# Reading a Predicted Interface on a Peptidase C39-like Domain

Our target is a peptidase C39-like domain-containing protein from Actinomycetota, and the sequence shown may be just one domain of it. Family C39 is best known for bacterial cysteine peptidases that trim leader peptides from secreted peptides.

Target sequence: MLLDRPRGSQHPPLDWRRLAFTVQHQLQTNWCWCAVTVSVANFYGASLTQCTFANTFLSRTDCCTAAGGSGPCNQQARLGDALRTAGHLASVSPSQPSFATIQGEIDGGRPACVRIEWSGGGGHFVVVDGYLAQDQFVGVEDPWSGATDVRLSTLNSSYLGTGRVTHSYLTR

The site is a groove-like patch built mostly from loops. One stretch runs from H25 to N30, with C32 just beyond it. A second, rich in glycine, spans A66 to G71. Strand residues W118 and G121 to H124 form another part, and W144, S145, G146 and A147 complete it. So there are aromatic surfaces, a good deal of exposed backbone, and few charges.

The binder is a 70-residue helical minibinder.

Starting binder sequence: MDLREFLEKYFGKEERQKMWRLYQQMKDPKAKKTFERYYEEIAEAFFRGDYERAKKLLRGLRRFIRRYSQ

This is the structural model for those sequences.
């Protein structure tokens, strides 16, 4: 007697799960926190610009110029504080996200963010807006360099050569 | 065409990334301010539609980075 084994689910190797998310290009050299926060807020239905959010976050009224941001407003900020101020922070973890965490967030319709620390110093923020389960790729929206697809292991430990993830931020 | 696309077209994608990474690692506060001033002026010219001025400033930023990197 031969036992028929049930066929397992078969997914195409390039079956991406992606949010309809686009990150704004940061309008000031230190505004990765601002561009990421505004892009997340607008994904959830807001209508923010970077300079209007910078005014709110920095308690200023002069951040909106023809360049889309004024020099005195070109400040660094913690992404967790910015996302909280905008009302879109679910949690901050001082750790790299697992692939299972990314899958759960993207399947739930939620972009996730990470902090990149460069080997030469300095930090950066990017958004994860998709995944491919085969080979554990993630879609990355970078407010400086644009969109790219990379293995999660590459994002976590060698993003753009020298970057590593130090924090993850879940959104709501 | 947004600002990032403009900068990549007239400066080069790889070079734009290298300059920004160098900026993030700069320790000299005067050099960092000079970079920031170039970027702000380029963005202002771009948003005004003065693309010839934006391109001229971009060449100036490139020259500044080359001197800084020596």
């Amino acid at each position: 007697m031969l036992l028929d084994r049930p066929r397992g689910s078969q997914h195409p190797p390039l079956d991406w799960r992606r949010l309809a998310f686009t990150v704004q290009h940061q309008l000031q050299t230190n505004w990765c926190w601002c561009a990421v926060t505004v892009s997340v807020a607008n994904f959830y239905g807001a209508s923010l610009t970077q300079c209007t959010f910078a005014n709110t976050f920095l308690s200023r009224t002069d951040c909106c110029t023809a360049a889309g941001g004024s020099g005195p407003c070109n400040q660094q900020a913690r992404l967790g504080d910015a996302l909280r101020t905008a009302g879109h922070l679910a949690s901050v973890s001082p750790s790299q996200p697992s692939f299972a965490t990314i899958q759960g967030e993207i399947d739930g319709g939620r972009p996730a963010c990470v902090r990149i620390e460069w080997s030469g110093g300095g930090g950066h923020f990017v958004v994860v807006d998709g995944y491919l389960a085969q080979d554990q790729f993630v879609g990355v929206e970078d407010p400086w360099s644009g969109a790219t697809d990379v293995r999660l292991s590459t994002l976590n430990s060698s993003y753009l050569g020298t970057g590593r993830v130090t924090h993850s931020y879940l959104t709501r | 065409m947004d600002l990032r696309e403009f900068l990549e077209k007239y400066f080069g994608k790889e070079e734009r990334q290298k300059m920004w990474r160098l900026y993030q690692q700069m320790k000299d506060p005067k050099a960092k301010k000079t970079f920031e001033r170039y970027y702000e002026e380029i963005a202002e010219a771009f948003f005004r539609g003065d693309y010839e001025r934006a391109k001229k400033l971009l060449r100036g930023l490139r020259r500044f980075i080359r001197r800084y990197s020596q």

Its helix 2 faced the target's W118, H124 and W144, helix 3 covered the 25–30 loop and the glycine-rich loop, and helix 1 touched H25. Everything here is computed: a structure prediction model's score for the interface, not a laboratory assay, decided how each change fared. At each step, changes were made to the best design so far, which I will call the template.

## 1. W20M

W20M was predicted to render the binder far less potent at binding the target than the template, so the template stayed as it was. Position 20 sits on helix 2, in the middle of the interface. The template's tryptophan lay against the target's W118, H124 and W144. With methionine there, the model gave no reliable placement of the binder, so there were no new contacts to read. A plausible reason is that methionine, though greasy, has no aromatic ring to offer a patch lined with aromatic residues.

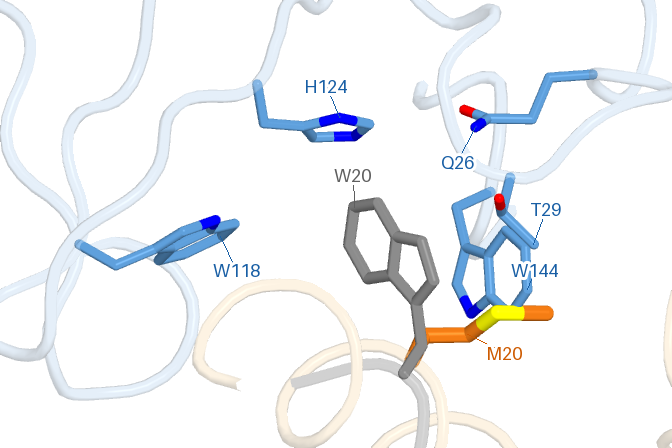
Close-up of W20M laid onto the earlier design's pose, old side chain gray, new one orange, with target residues Q26, T29, W118, H124 and W144 in blue. Only one of the repeated predictions is pictured each time, with dashes for its possible hydrogen bonds; some don't hold up in repeat predictions, and the text doesn't count them.

## 2. R16M + W20H

R16M + W20H, both on helix 2, rendered the binder more potent at binding the target, by the model's prediction, and this pair became the new template. R16 had used its side chain to hydrogen-bond the target's H25 and the backbone of W144. M16 gave those up, but still packed on W144 and hydrogen-bonded it through its own backbone. H20 let go of W118 and H124, kept W144, and gained side-chain hydrogen bonds to Q26 and to the backbone of T29. Histidine is both aromatic and polar, which probably suits a spot where a ring and a loop backbone lie close together. The two changes came as a pair, so neither can claim the gain alone.

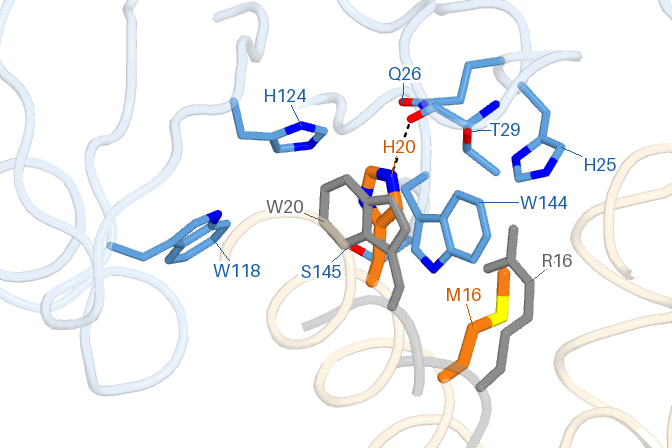
Close-up of W20H and R16M, with target residues H25, Q26, T29, W118, H124, W144 and S145.

## 3. R4K + Y39T

Here was the call for R4K + Y39T: predicted binding was down, and by a large margin. The template was kept. On helix 1, R4 had packed on the target's H25, W144, S145 and G146. On helix 3, Y39 had been busier, hydrogen-bonding H25 and the backbone of Q26 while packing on L27, Q28, T29 and W144. The variant got no trustworthy pose, so neither replacement's contacts could be read. Threonine is much smaller than tyrosine and has no ring, so it probably could not cover the same ground, but this step alone could not separate it from R4K.

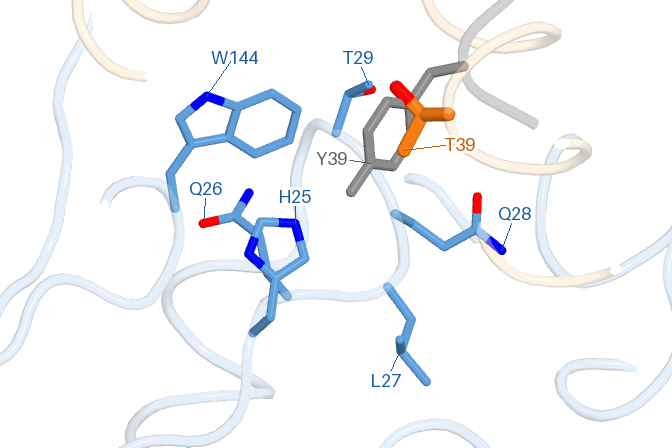
Close-up of Y39T, with target residues H25, Q26, L27, Q28, T29 and W144.

## 4. L3F + E36F

Introduced into the binder, L3F + E36F gave a predicted affinity that was badly compromised, and the template did not change. L3, near the start of helix 1, had packed on the target's H25. E36, on helix 3, had only grazed T29, N30 and N74. Again the model could not settle on a pose. One possible reason is that phenylalanine at 36 put a greasy ring beside polar asparagines, though L3F may have contributed.

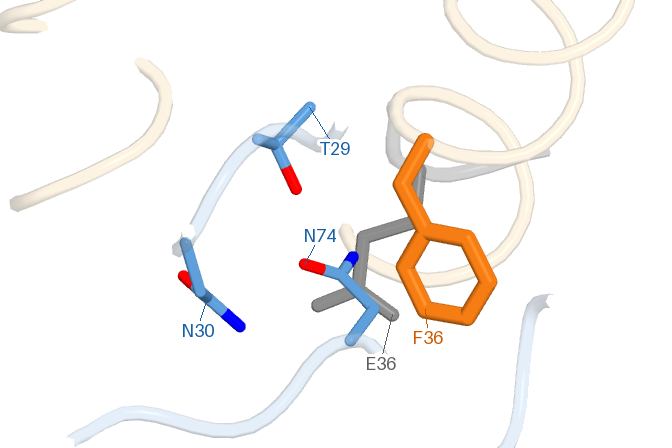
Close-up of E36F, with target residues T29, N30 and N74.

## 5. R21A

R21A was predicted to render the binder more potent at binding the target than the template, and it was carried forward. This change was made alone, so the gain belongs to it. R21, on helix 2, had packed on the target's W118 and hydrogen-bonded the backbone of L160. A21 lost that bond but still touched W118. Nearby, the binder's Q17 now packed on S145, and Q25 hydrogen-bonded the backbone of G120. A likely reason is that a small, uncharged side chain sits more easily against tryptophan than a long, charged one.

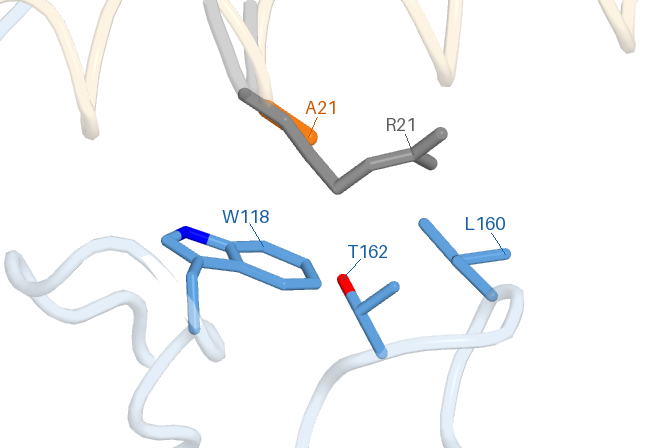
Close-up of R21A, with target residues W118, L160 and T162.

## 6. F11L + A43V

F11L + A43V rendered the binder more potent at binding the target, again as a prediction, and became the template. Position 11, on helix 1, had no steady contact with the target before or after, so the contacts do not explain what F11L did. On helix 3, V43 made light contact with the target's L27 and G68, where alanine had made none. Elsewhere, the binder's L7 now packed on H25, K13 hydrogen-bonded the backbone of S145, and E44 that of A67. Valine's slightly larger greasy surface may have helped near L27, but the credit has to be shared.

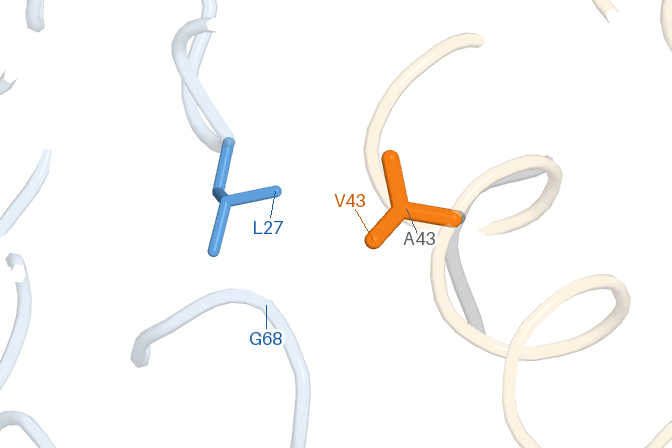
Close-up of A43V, with target residues L27 and G68.

## 7. L7S + E36W

Here was the call for L7S + E36W: predicted binding was down, heavily, and the template stood. L7, on helix 1, had packed on the target's H25, and E36 on T29. No dependable pose came back. Serine offers much less greasy surface than leucine, and tryptophan at 36 was a second large aromatic in a mostly polar neighborhood. Either could have done the damage.

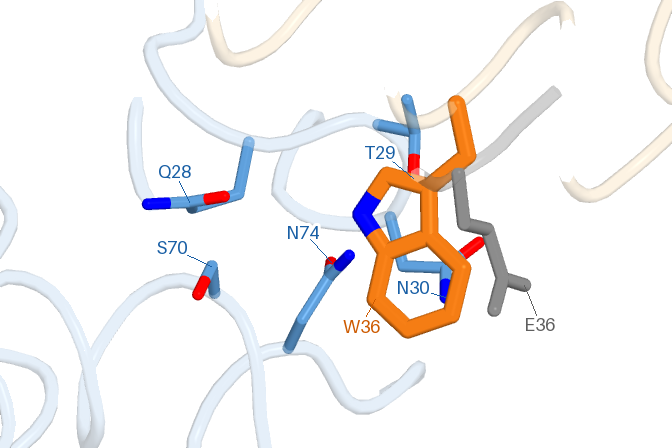
Close-up of E36W, with target residues Q28, T29, N30, S70 and N74.

## 8. Y39R + V43E

Introduced into the binder, Y39R + V43E gave a predicted affinity that was severely compromised, so the template was retained. This time there was a pose to examine. R39 kept the hydrogen bond to the backbone of the target's Q26 and still packed on T29 and W144, but it lost the bond to H25 and the packing on L27 and Q28. E43 lost valine's light touch on L27 and G68. The binder's L3 and L7 also came away from H25. Both changes put charge where the template had an uncharged side chain beside L27, which is a reasonable explanation for the pair.

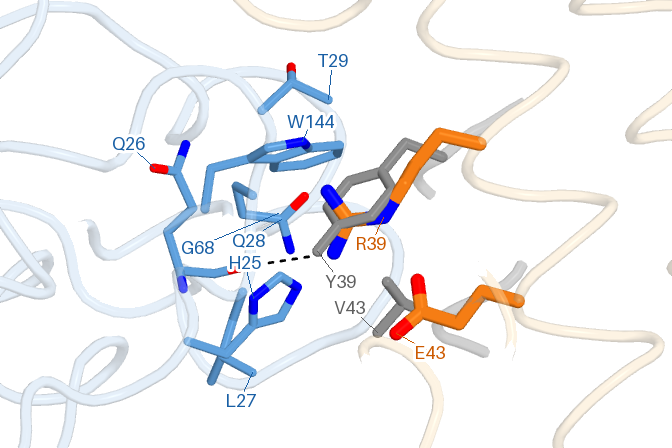
Close-up of Y39R and V43E, with target residues H25, Q26, L27, Q28, T29, G68 and W144.

## 9. K13W + H20W

K13W + H20W was predicted to render the binder far less potent at binding the target than the template, which remained in place. At 13, on helix 2, the side-chain hydrogen bond to the backbone of the target's S145 survived the change. W20 packed on Q26, T29, H124 and W144 and hydrogen-bonded H124, but histidine's bonds to Q26 and the T29 backbone were gone. So wider packing did not bring a better prediction. Losing those loop bonds may be part of the reason, with K13W's share unknown.

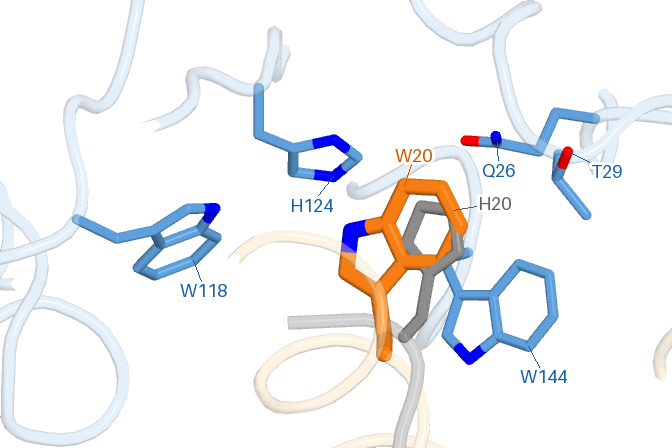
Close-up of H20W, with target residues Q26, T29, W118, H124 and W144.

## 10. L7Q + Q17M

L7Q + Q17M rendered the binder neither more nor less potent at binding the target, as predicted, and the template was kept. Q7 exchanged leucine's packing on the target's H25 for a hydrogen bond to the same residue. M17, on helix 2, still packed on S145 and L160. Both positions held on to their target neighbors, which fits a flat result.

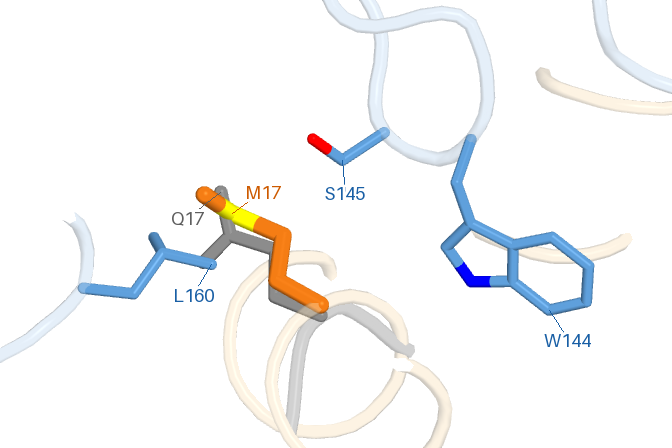
Close-up of Q17M, with target residues W144, S145 and L160.

## 11. H20L + F47W

Here was the call for H20L + F47W: predicted binding was down, by a wide margin, and the template held. L20 packed on the target's W144 and S145 but lost the side-chain hydrogen bonds to Q26 and the T29 backbone, which leucine cannot make. On helix 3, F47 had packed on L27 and A67, while W47 packed on T65 instead. The whole binder shifted, and M16 lost its contacts with W144. Tryptophan may simply have been too large for phenylalanine's place, but the two changes cannot be told apart.

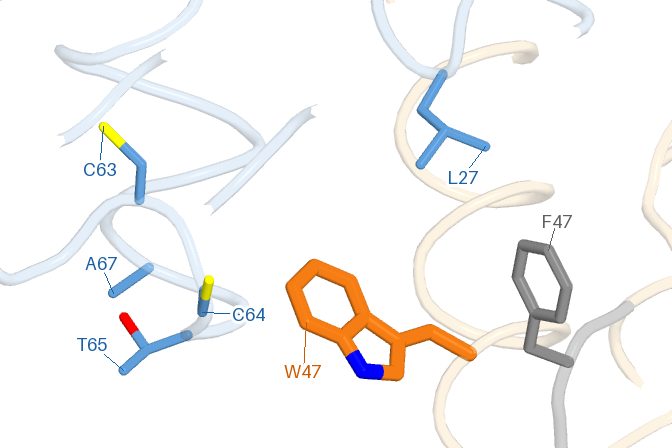
Close-up of F47W, with target residues L27, C63, C64, T65 and A67.

## 12. M16F + E40S

Introduced into the binder, M16F + E40S gave a predicted affinity that was compromised, and the template stayed. F16 kept its backbone hydrogen bond to the target's W144 and packed on H25, W144 and S145, more than methionine had reached. On helix 3, S40 replaced glutamate's faint contacts with a hydrogen bond to S70. Both positions looked well occupied. The losses were elsewhere: K13's bond to S145, Q17's packing on L160 and E44's bond to A67. Phenylalanine's stiffer bulk may have disturbed these neighbors, but that is only a guess.

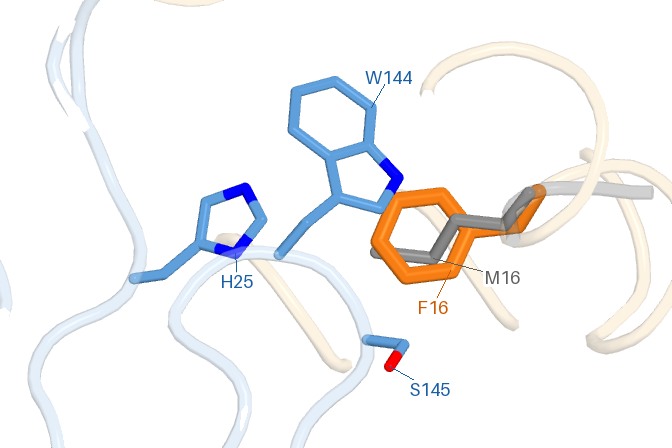
Close-up of M16F, with target residues H25, W144 and S145.

## 13. R4Q + E36L

R4Q + E36L was predicted to render the binder far less potent at binding the target than the template, which was left unchanged. Q4 still packed on the target's H25, and L36 still packed on T29. K13's hydrogen bond moved from the backbone of S145 to that of A147, and Y23 no longer packed on N30. These shifts seem too small to explain so large a drop.

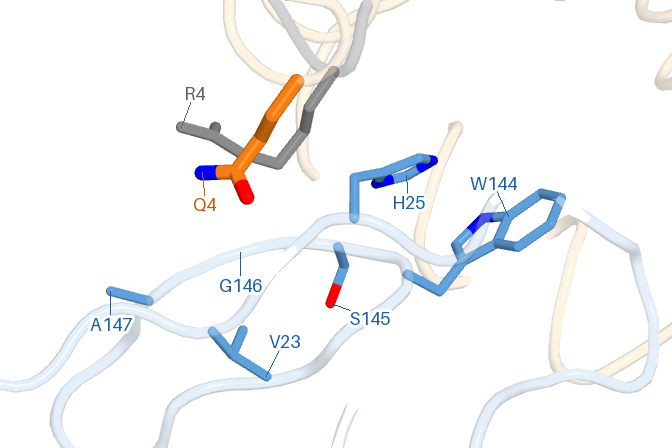
Close-up of R4Q, with target residues V23, H25, W144, S145, G146 and A147.

## 14. R4K + E36Q

R4K + E36Q rendered the binder neither more nor less potent at binding the target, by prediction, so the template continued. K4 packed on the target's H25 and G146, and Q36 kept T29. The hydrogen bonds from K13 to S145 and from E44 to A67 disappeared without a visible penalty. Lysine keeps arginine's positive charge and glutamine stays polar, which may be why both were tolerated. It also makes Y39T the likelier culprit in step 3, though the template had changed since then.

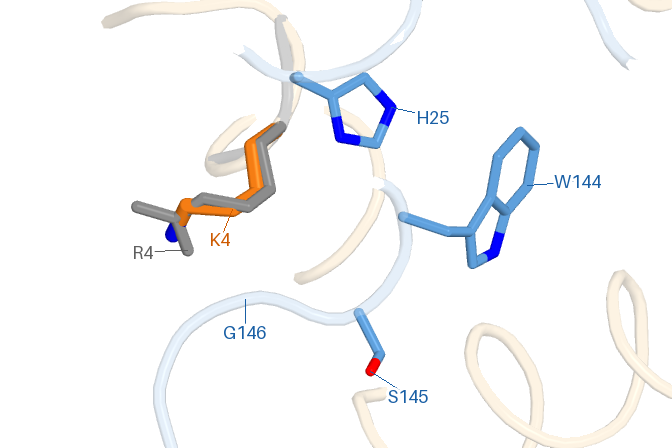
Close-up of R4K, with target residues H25, W144, S145 and G146.

## 15. Q25R + E44D

Here was the call for Q25R + E44D: predicted binding was down, and the template was not replaced. Q25, on helix 2, had packed on the target's W118 and G120 and hydrogen-bonded the backbone of G120. R25 merely brushed G120. On helix 3, D44, one carbon shorter than glutamate, lost the bond to the backbone of A67. Since that bond had vanished harmlessly in step 14, the loss at 25 is the more likely cause, but not a proven one.

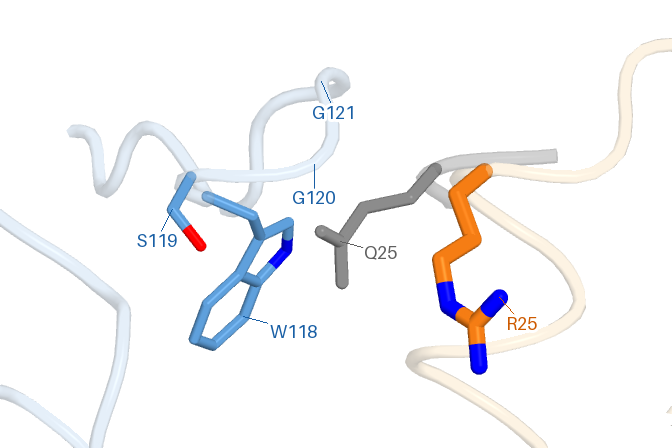
Close-up of Q25R, with target residues W118, S119, G120 and G121.

## The final design

The best design overall was the template set in step 6. It carries R16M, W20H, R21A, F11L and A43V, and was predicted to be far better than the start, with a confident modelled interface.

Final binder sequence: MDLREFLEKYLGKEEMQKMHALYQQMKDPKAKKTFERYYEEIVEAFFRGDYERAKKLLRGLRRFIRRYSQ

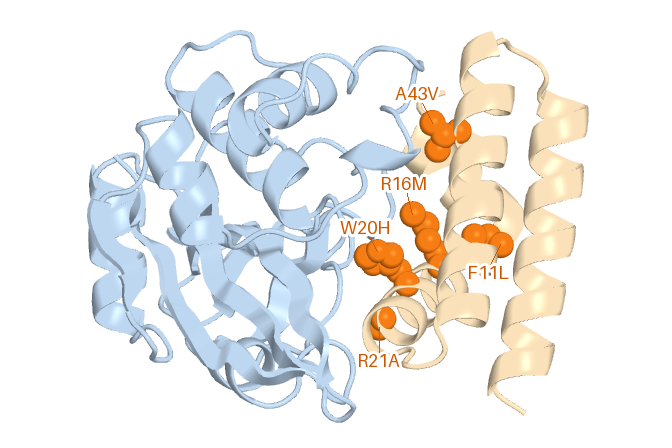
The whole final complex, target pale blue and binder pale orange, with the side chains that differ from the start as orange spheres.

## What this target wants from a binder

The predictions favor a polar aromatic at the center of helix 2. Histidine at 20 reaches the target's Q26, T29 and W144, while methionine, leucine and tryptophan all fared worse there, the last two alongside other changes. Next to it, they favor a small residue at 21 against W118, the one gain isolated to a single change. Methionine at 16 suits W144, and phenylalanine there came with a loss.

On helix 3, keep tyrosine at 39, which spans H25 to T29 and W144; threonine and arginine both came with large losses. Keep phenylalanine at 47 near L27 and A67, and a small greasy residue at 43. Position 36 seems to want a polar side chain: phenylalanine, tryptophan and leucine each appeared in a failing pair, while glutamine was tolerated.

The edges are more forgiving. Lysine can stand in for arginine at 4, and glutamine for leucine at 7, facing H25. Glutamine at 25 looks worth keeping for the backbone of G120. Above all, avoid judging a change by how much it touches: several variants gained contacts and were still predicted to bind less well.